# Reading a minibinder's interface with a DUF4085 family protein

Our starting design is a helical minibinder of 85 residues, set against a DUF4085 family protein from Myxococcales. The target sequence may represent a single domain.

Target sequence: MRYFTRGWANGELTDDAHALVCDAYAARLEQIVFRFPSSMARLHQETSLHDALIESVRWKPSAAELQLRLVAGTSEIGYQTVSLTYRGAMLGRPRIASLRNAANDREACVLYQELDIADDGTFAHRLLFWPNEEVTIEFRELEYDSAPRNDCRVTLGGAFVVEGEEEPA

Starting design: MLKALLRRMRRSLADYISSGGENGPILVRHIYRDAYRVRKAASGEYAPLLRTVEEALAAVARGDMEEALPLVERAIEELEEIERQ

Here is the predicted structure of the unmutated complex.
């Protein structure tokens, strides 16, 4: 996280410093949002991932593809399945471990996200998880979909799968 | 963990008050989620803290965020006192 750090999220900053971080992120977005592909722009405009639950994560390293499925929303506004497919995805071992820990923790949820463009022009999606994990997902393409759910049931435990690690028996 | 959760509740209340309730339903939802996490994390010696948090939540349920905010601030002070011992 470059803006919404753990310290910021945990209320460790003064009110003024906290607000300045929000302003800085908004100013960064104003500089770069016109460069977002349509799916990334839709994710930015349409979705709050705050308190979203991880339903599944599938990492396909040979295809450089990460699939993330989240349950977002509330009982009051209705629940949505948010499906994210990152293509040309770069996940080193520390990021894979953090994402696996977050996906397999029954207490984990998304708190904050950042969308950015790295210096080399690749896109970045940074996720801060409750209670402890964070990940930066760098990618070339994003597929975004959001669909209503009839329930909020989430399968916990074993939610993170790496292609070729599954054991059928 | 408890201090971070109480500080986040304080932040949500402060944002509610300063915005005149613009994102009120969202902020209230964040407060209830963090309070649930406080209840799960607090035990035994934190019982007075939980009473203060429940009083703050009762104020939130009435829509009185200006009453709730100092109660959460008091809960933070109570936590800090427990941790100094």
């Amino acid at each position: 996280m470059r803006y919404f750090t753990r310290g910021w999220a945990n209320g460790e900053l003064t009110d003024d410093a906290h607000a300045l971080v929000c302003d800085a992120y908004a100013a960064r977005l104003e500089q770069i949002v016109f460069r977002f592909p349509s799916s990334m722009a839709r994710l930015h405009q349409e979705t709050s991932l705050h308190d979203a639950l991880i339903e599944s994560v599938r990492w396909k390293p040979s295809a450089a593809e990460l699939q993330l499925r989240l349950v977002a929303g509330t009982s009051e506004i209705g629940y949505q399945t948010v499906s994210l497919t990152y293509r040309g995805a770069m996940l080193g071992r520390p990021r894979i471990a953090s994402l696996r820990n977050a996906a397999n923790d029954r207490e984990a949820c998304v708190l904050y996200q950042e969308l950015d463009i790295a210096d080399d022009g690749t896109f970045a999606h940074r996720l801060l998880f409750w209670p402890n994990e964070e990940v930066t997902i760098e990618f070339r393409e994003l597929e975004y979909d959001s669909a209503p759910r009839n329930d909020c049931r989430v399968t916990l435990g074993g939610a993170f799968v790496v292609e070729g690690e599954e054991e059928p028996a | 963990m408890l201090k971070a959760l109480l500080r986040r509740m304080r932040r949500s209340l402060a944002d509610y008050i300063s915005s005149g309730g613009e994102n009120g339903p969202i902020l209230v939802r964040h407060i209830y989620r963090d309070a649930y996490r406080v209840r799960k994390a607090a035990s035994g010696e934190y019982a007075p803290l939980l009473r203060t948090v429940e009083e703050a939540l009762a104020a939130v349920a009435r829509g009185d965020m200006e009453e709730a905010l100092p109660l959460v601030e008091r809960a933070i002070e109570e936590l800090e006192e427990i941790e100094r011992q």

The binder presents two helices to the target. Helix 1 lies along the target's A9, N10, G11, D15 and H18, with the binder's M1 and L5 resting on the target's W130. Helix 2 runs past the target's H50, D51, T74, E76 and E107, and also reaches W130. Every structure and outcome here is a computer prediction, and none comes from an experiment.

Each design is compared with the running best, which begins as the starting design.

## R29Q and K40F

On helix 2, R29 touches the target's T74 and forms a salt bridge with E76, while K40 pairs with the target's E107. Imagine a design that differs only by R29Q and K40F. How would its affinity compare?

Predicted affinity is lower, and the binder has no reliable placement on the target. Neither glutamine nor phenylalanine can form a salt bridge, which may explain the decline, though we cannot say which substitution matters more.

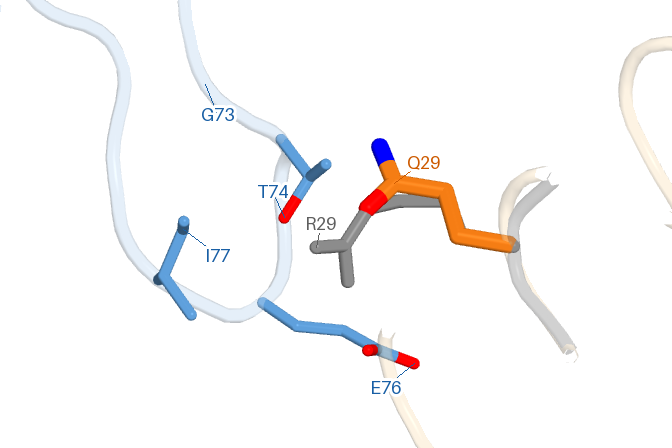
R29Q near the target's T74 and E76, with the two designs superimposed, the old side chain gray, the new one orange and target residues blue. Dashes in these pictures mark polar contacts in a single prediction; the discussion ignores those that don't recur across predictions.

## M1R and R8Y

M1, at the binder's tip, lies against the target's W130 and P131. R8, on helix 1, meets the target's A9, N10 and L111. Are M1R and R8Y likely to make the binder stickier?

No, it is predicted to be much less sticky, and its position becomes uncertain. A charge may sit poorly on the nonpolar patch that held methionine, or a rigid tyrosine may fail to follow arginine's path. The two effects cannot be separated here.

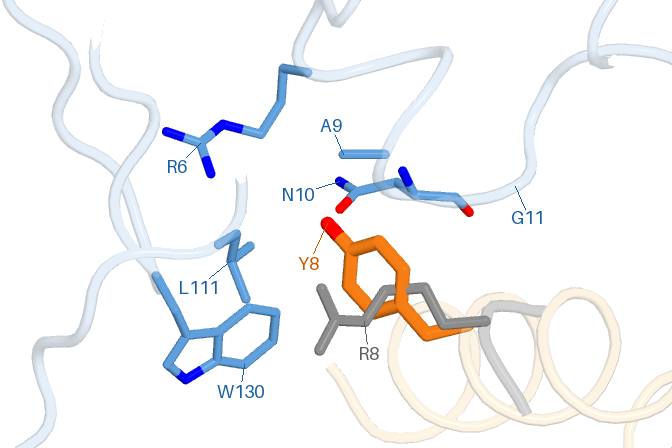
R8Y, with the designs superimposed, among the target's A9, N10, L111 and W130.

## S18R

S18 sits on helix 1 and makes no lasting contact with the target. If we make S18R, do we lose affinity?

No, we gain predicted affinity. R18 forms a salt bridge with the target's D16, and on helix 2, Y36 now touches the target's G157. The long, positive side chain probably reaches an acid that serine could not. This design becomes the running best.

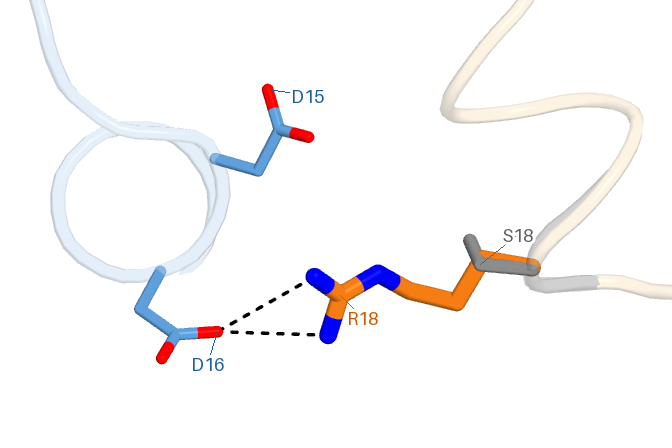
S18R, with the designs superimposed, beside the target's D15 and D16.

## H30D

H30, on helix 2, rests against the target's H50. Does H30D weaken or strengthen binding?

It strengthens predicted binding. D30 makes a hydrogen bond to H50, which seems to outweigh placing a negative charge near the target's D51. Other contacts shift too: the binder's K40 now touches the target's A169 and hydrogen-bonds to its backbone, while R29 leaves the target's T74 and R37 loses its salt bridge to D51. The running best now carries S18R and H30D.

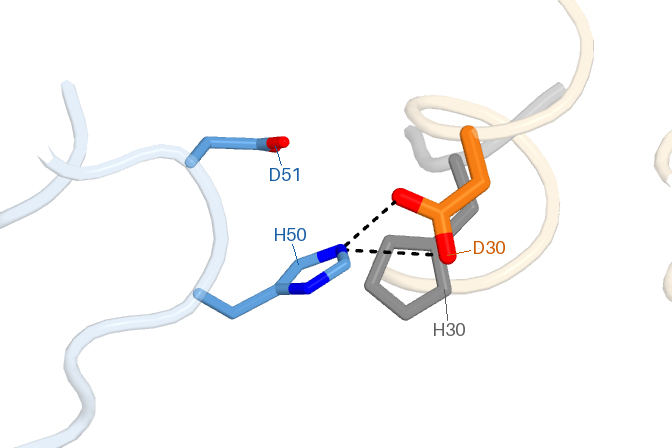
H30D next to the target's H50 and D51.

## R37K

In the running best, R37 on helix 2 lies against the target's W130. Does R37K make this binder stickier?

No, it is predicted to be far less sticky, with no dependable binding arrangement. Lysine keeps the charge, so charge alone seems insufficient. Arginine's broad, flat guanidinium group may suit the tryptophan ring better than lysine's compact amine does.

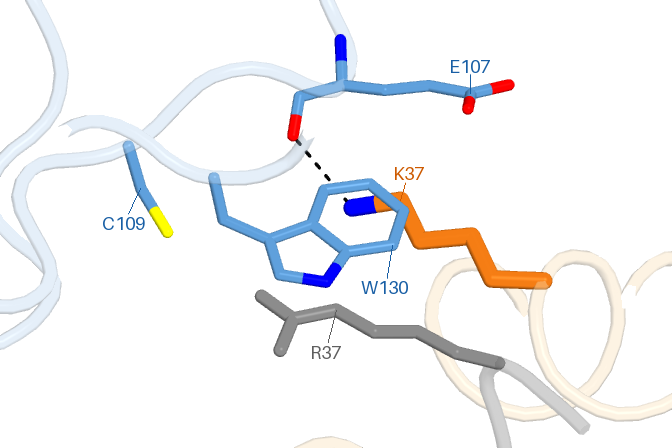
R37K near the target's E107, C109 and W130.

## A47P

A47 belongs to helix 3 and has no persistent contact with the target. How would a design differing only by A47P compare in affinity?

Its predicted affinity is much lower, and it finds no clear position on the target. Contacts do not explain this. Proline restricts the backbone and cannot donate a helical hydrogen bond, so it may disturb the fold that supports the binding helices.

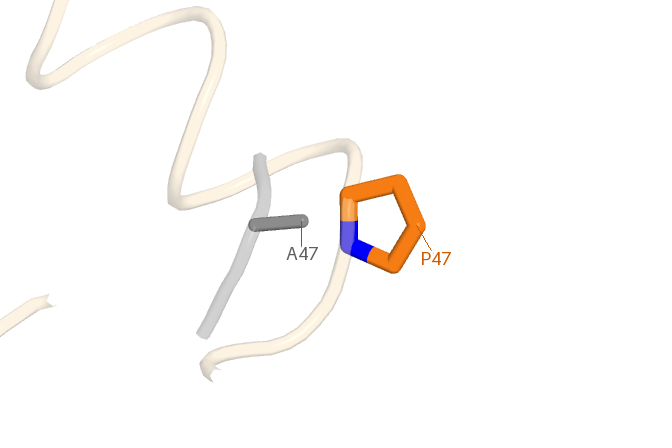
A47P, with the designs superimposed and no target residue near enough to be drawn.

## R33S

R33, on helix 2, touches the target's D51 and A159 and forms a salt bridge with D51. Is R33S likely to make the binder stickier?

No, it is expected to be far less sticky, and the complex is no longer well defined. Serine is short and neutral, so it probably gives up both the salt bridge and the packing.

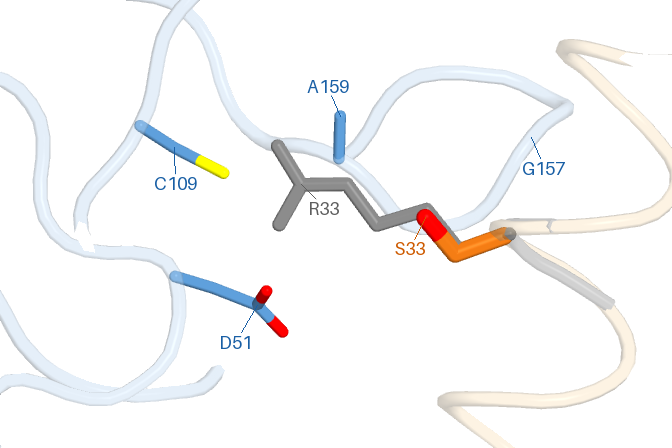
R33S, with the designs superimposed, near the target's D51, G157 and A159.

## R7Y and R18N

Both positions are on helix 1. R7 lies against the target's G11, and in the running best R18 only grazes the target's D15. If we make R7Y and R18N, do we lose affinity?

Yes, predicted affinity falls steeply, and the binder's placement is unresolved. Two positive charges disappear from a helix facing the target's E12, D15 and D16. That is a plausible cause, but either substitution could be responsible.

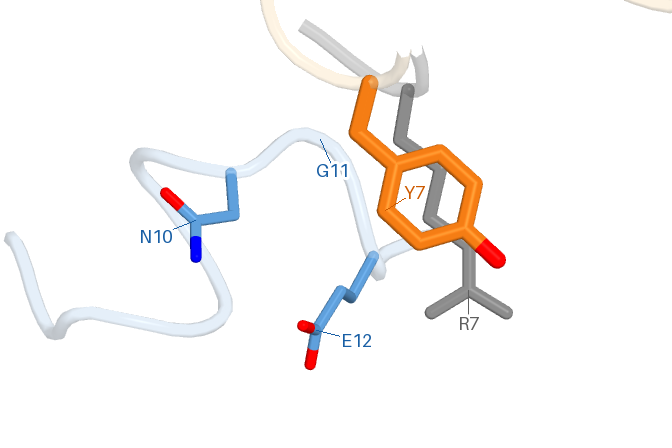
R7Y beside the target's N10, G11 and E12.

## R33E

We return to R33, which pairs with the target's D51 and touches A159. Does R33E weaken or strengthen binding?

It greatly weakens predicted binding, leaving no trustworthy structure of the complex. Glutamate would put a negative charge near both the target's D51 and the binder's own D30. Since neutral serine also fares badly, losing arginine may be enough even without that repulsion.

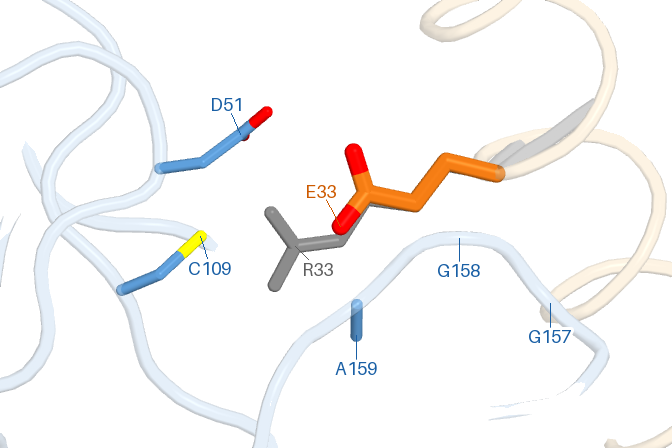
R33E, with the designs superimposed, near the target's D51, C109 and A159.

## R37D

R37 meets the target's W130, with the target's E107 nearby. Does R37D make this binder stickier?

No, predicted binding is far weaker, and the binder does not settle into a clear position. Aspartate is short and negative, a poor match for this neighborhood. Taken with lysine's result, this suggests that arginine's shape matters here.

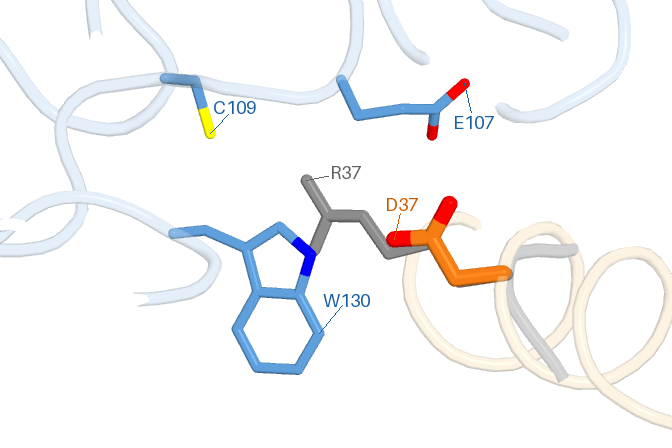
R37D, with the designs superimposed, near the target's E107 and W130.

## R8K

In the running best, R8 on helix 1 touches the target's A9 and N10 and hydrogen-bonds to the backbone of A9. Imagine changing only this residue, with R8K. How would affinity compare?

Predicted affinity is much lower. K8 keeps only the contact with N10. Elsewhere, the binder's R11 loses a hydrogen bond to the target's H18, and K40 comes away from the target's A169. Arginine's reach and multiple hydrogen-bond donors probably secure helix 1 in a way lysine cannot.

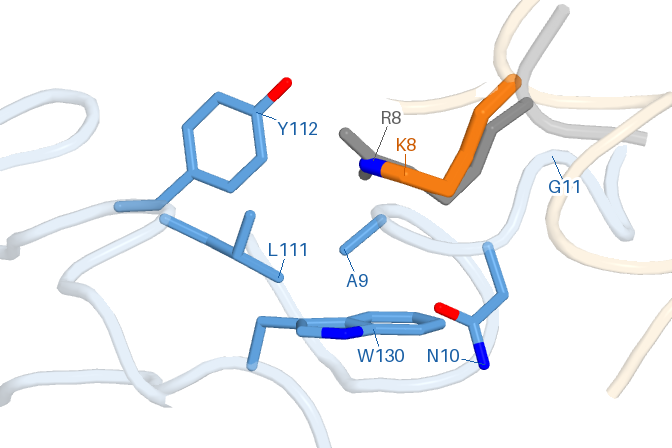
R8K among the target's A9, N10, L111 and W130.

## R11K and R33E

R11, on helix 1, lies against the target's D15 and H18, with a salt bridge to D15 and hydrogen bonds to H18 and the backbone of L13. R33 pairs with the target's D51. Are R11K and R33E together likely to make the binder stickier?

No, it is predicted to be much less sticky, with no reliable placement. R33E alone already causes a large loss, so we learn little about R11K, beyond its failure to rescue the design.

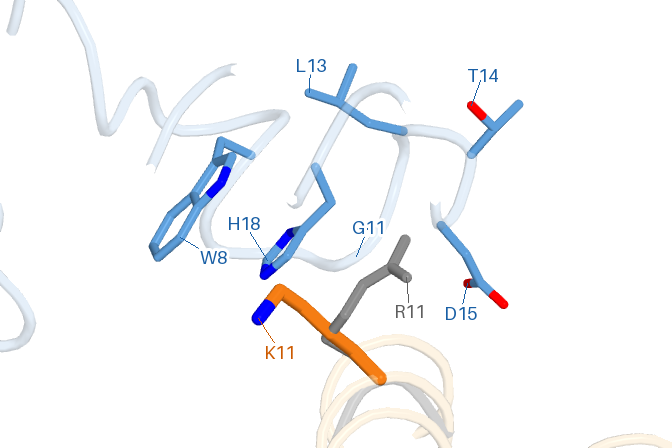
R11K, with the designs superimposed, near the target's L13, D15 and H18.

## A14V and E77A

A14, on helix 1, just brushes the target's D15. The binder's E77, on helix 4, makes no regular contact with the target. If we make A14V and E77A, do we lose affinity?

No, predicted affinity rises. V14 now sits against the target's D15, as does R18, while A77 stays out of the interface. Valine may fill a small gap, and removing a negative charge may help against an acidic surface. Neither substitution is tested alone, and both join the running best.

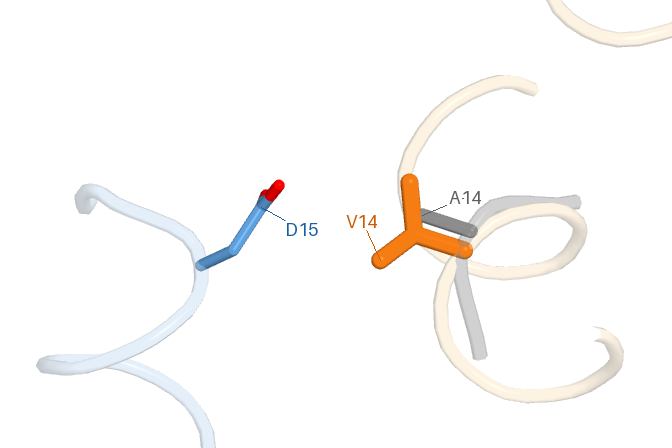
A14V beside the target's D15.

## R8I and Y36K

R8 now hydrogen-bonds to the target's A9 backbone and touches N10 and L111. Y36, on helix 2, rests on the target's G157. Do R8I and Y36K weaken or strengthen binding?

They sharply weaken predicted binding. I8 touches N10 and W130 but has no side-chain donor for A9, and K36 makes no lasting contact. The binder's A4, V14 and R33 also lose their packing on the target's N10, D15 and A159, respectively. The missing hydrogen bond echoes R8K, though losing the tyrosine may contribute too.

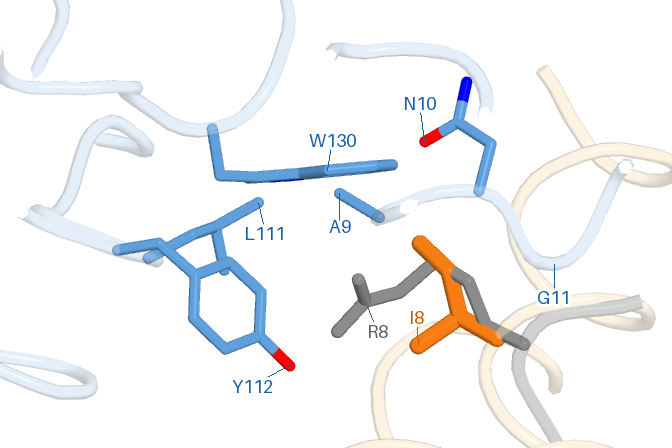
R8I among the target's A9, N10, L111 and W130.

## D30I and R37E

On helix 2, D30 touches and hydrogen-bonds to the target's H50, close to D51, and R37 lies against the target's W130. Do D30I and R37E make this binder stickier?

No, it is predicted to be far less sticky, and its position is uncertain. Isoleucine removes the like-charge pairing with D51 but also the hydrogen bond to H50. Because the other replacements of R37 fare badly on their own, R37E could account for the loss, leaving the effect of D30I unknown.

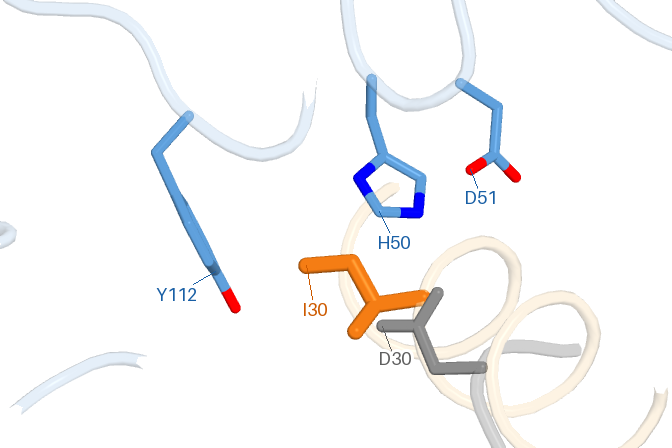
D30I, with the designs superimposed, near the target's H50, D51 and Y112.

## What this target wants from a binder

The best design overall carries A14V, S18R, H30D and E77A. Its interface is modelled with confidence, and it is predicted to bind far better than the starting design.

Final design: MLKALLRRMRRSLVDYIRSGGENGPILVRDIYRDAYRVRKAASGEYAPLLRTVEEALAAVARGDMEEALPLVERAIAELEEIERQ

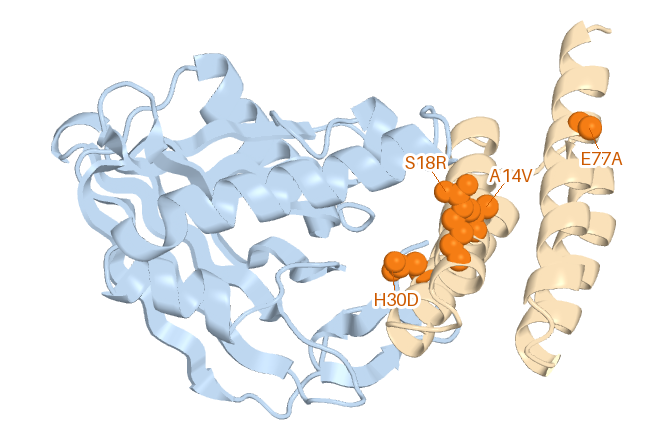
The whole final complex, with the target pale blue, the binder pale orange and the side chains that differ from the start as orange spheres.

The predictions favor arginine at three binder positions in particular: R8 for the target's A9 backbone, R33 for D51 and A159, and R37 for W130. Each suffers a large predicted loss when replaced alone, and at positions 8 and 37 even lysine falls short.

Around these, the predictions favor a long positive side chain at position 18 to reach the target's D16, and aspartate at position 30 to hydrogen-bond with H50. Valine at 14 and alanine at 77 are supported only as a pair. The binder's M1 and L5 supply nonpolar contact with the target's W130, R10 and K40 pair with its D15 and E107, and R7, R11, R29 and Y36 add packing, although their individual importance is not established.

The predictions argue against shortening or reversing the charge of the key arginines, and against proline at position 47, even though it lies away from the target. They favor a largely positive binding face, with room for an acid where it has a specific hydrogen-bond partner.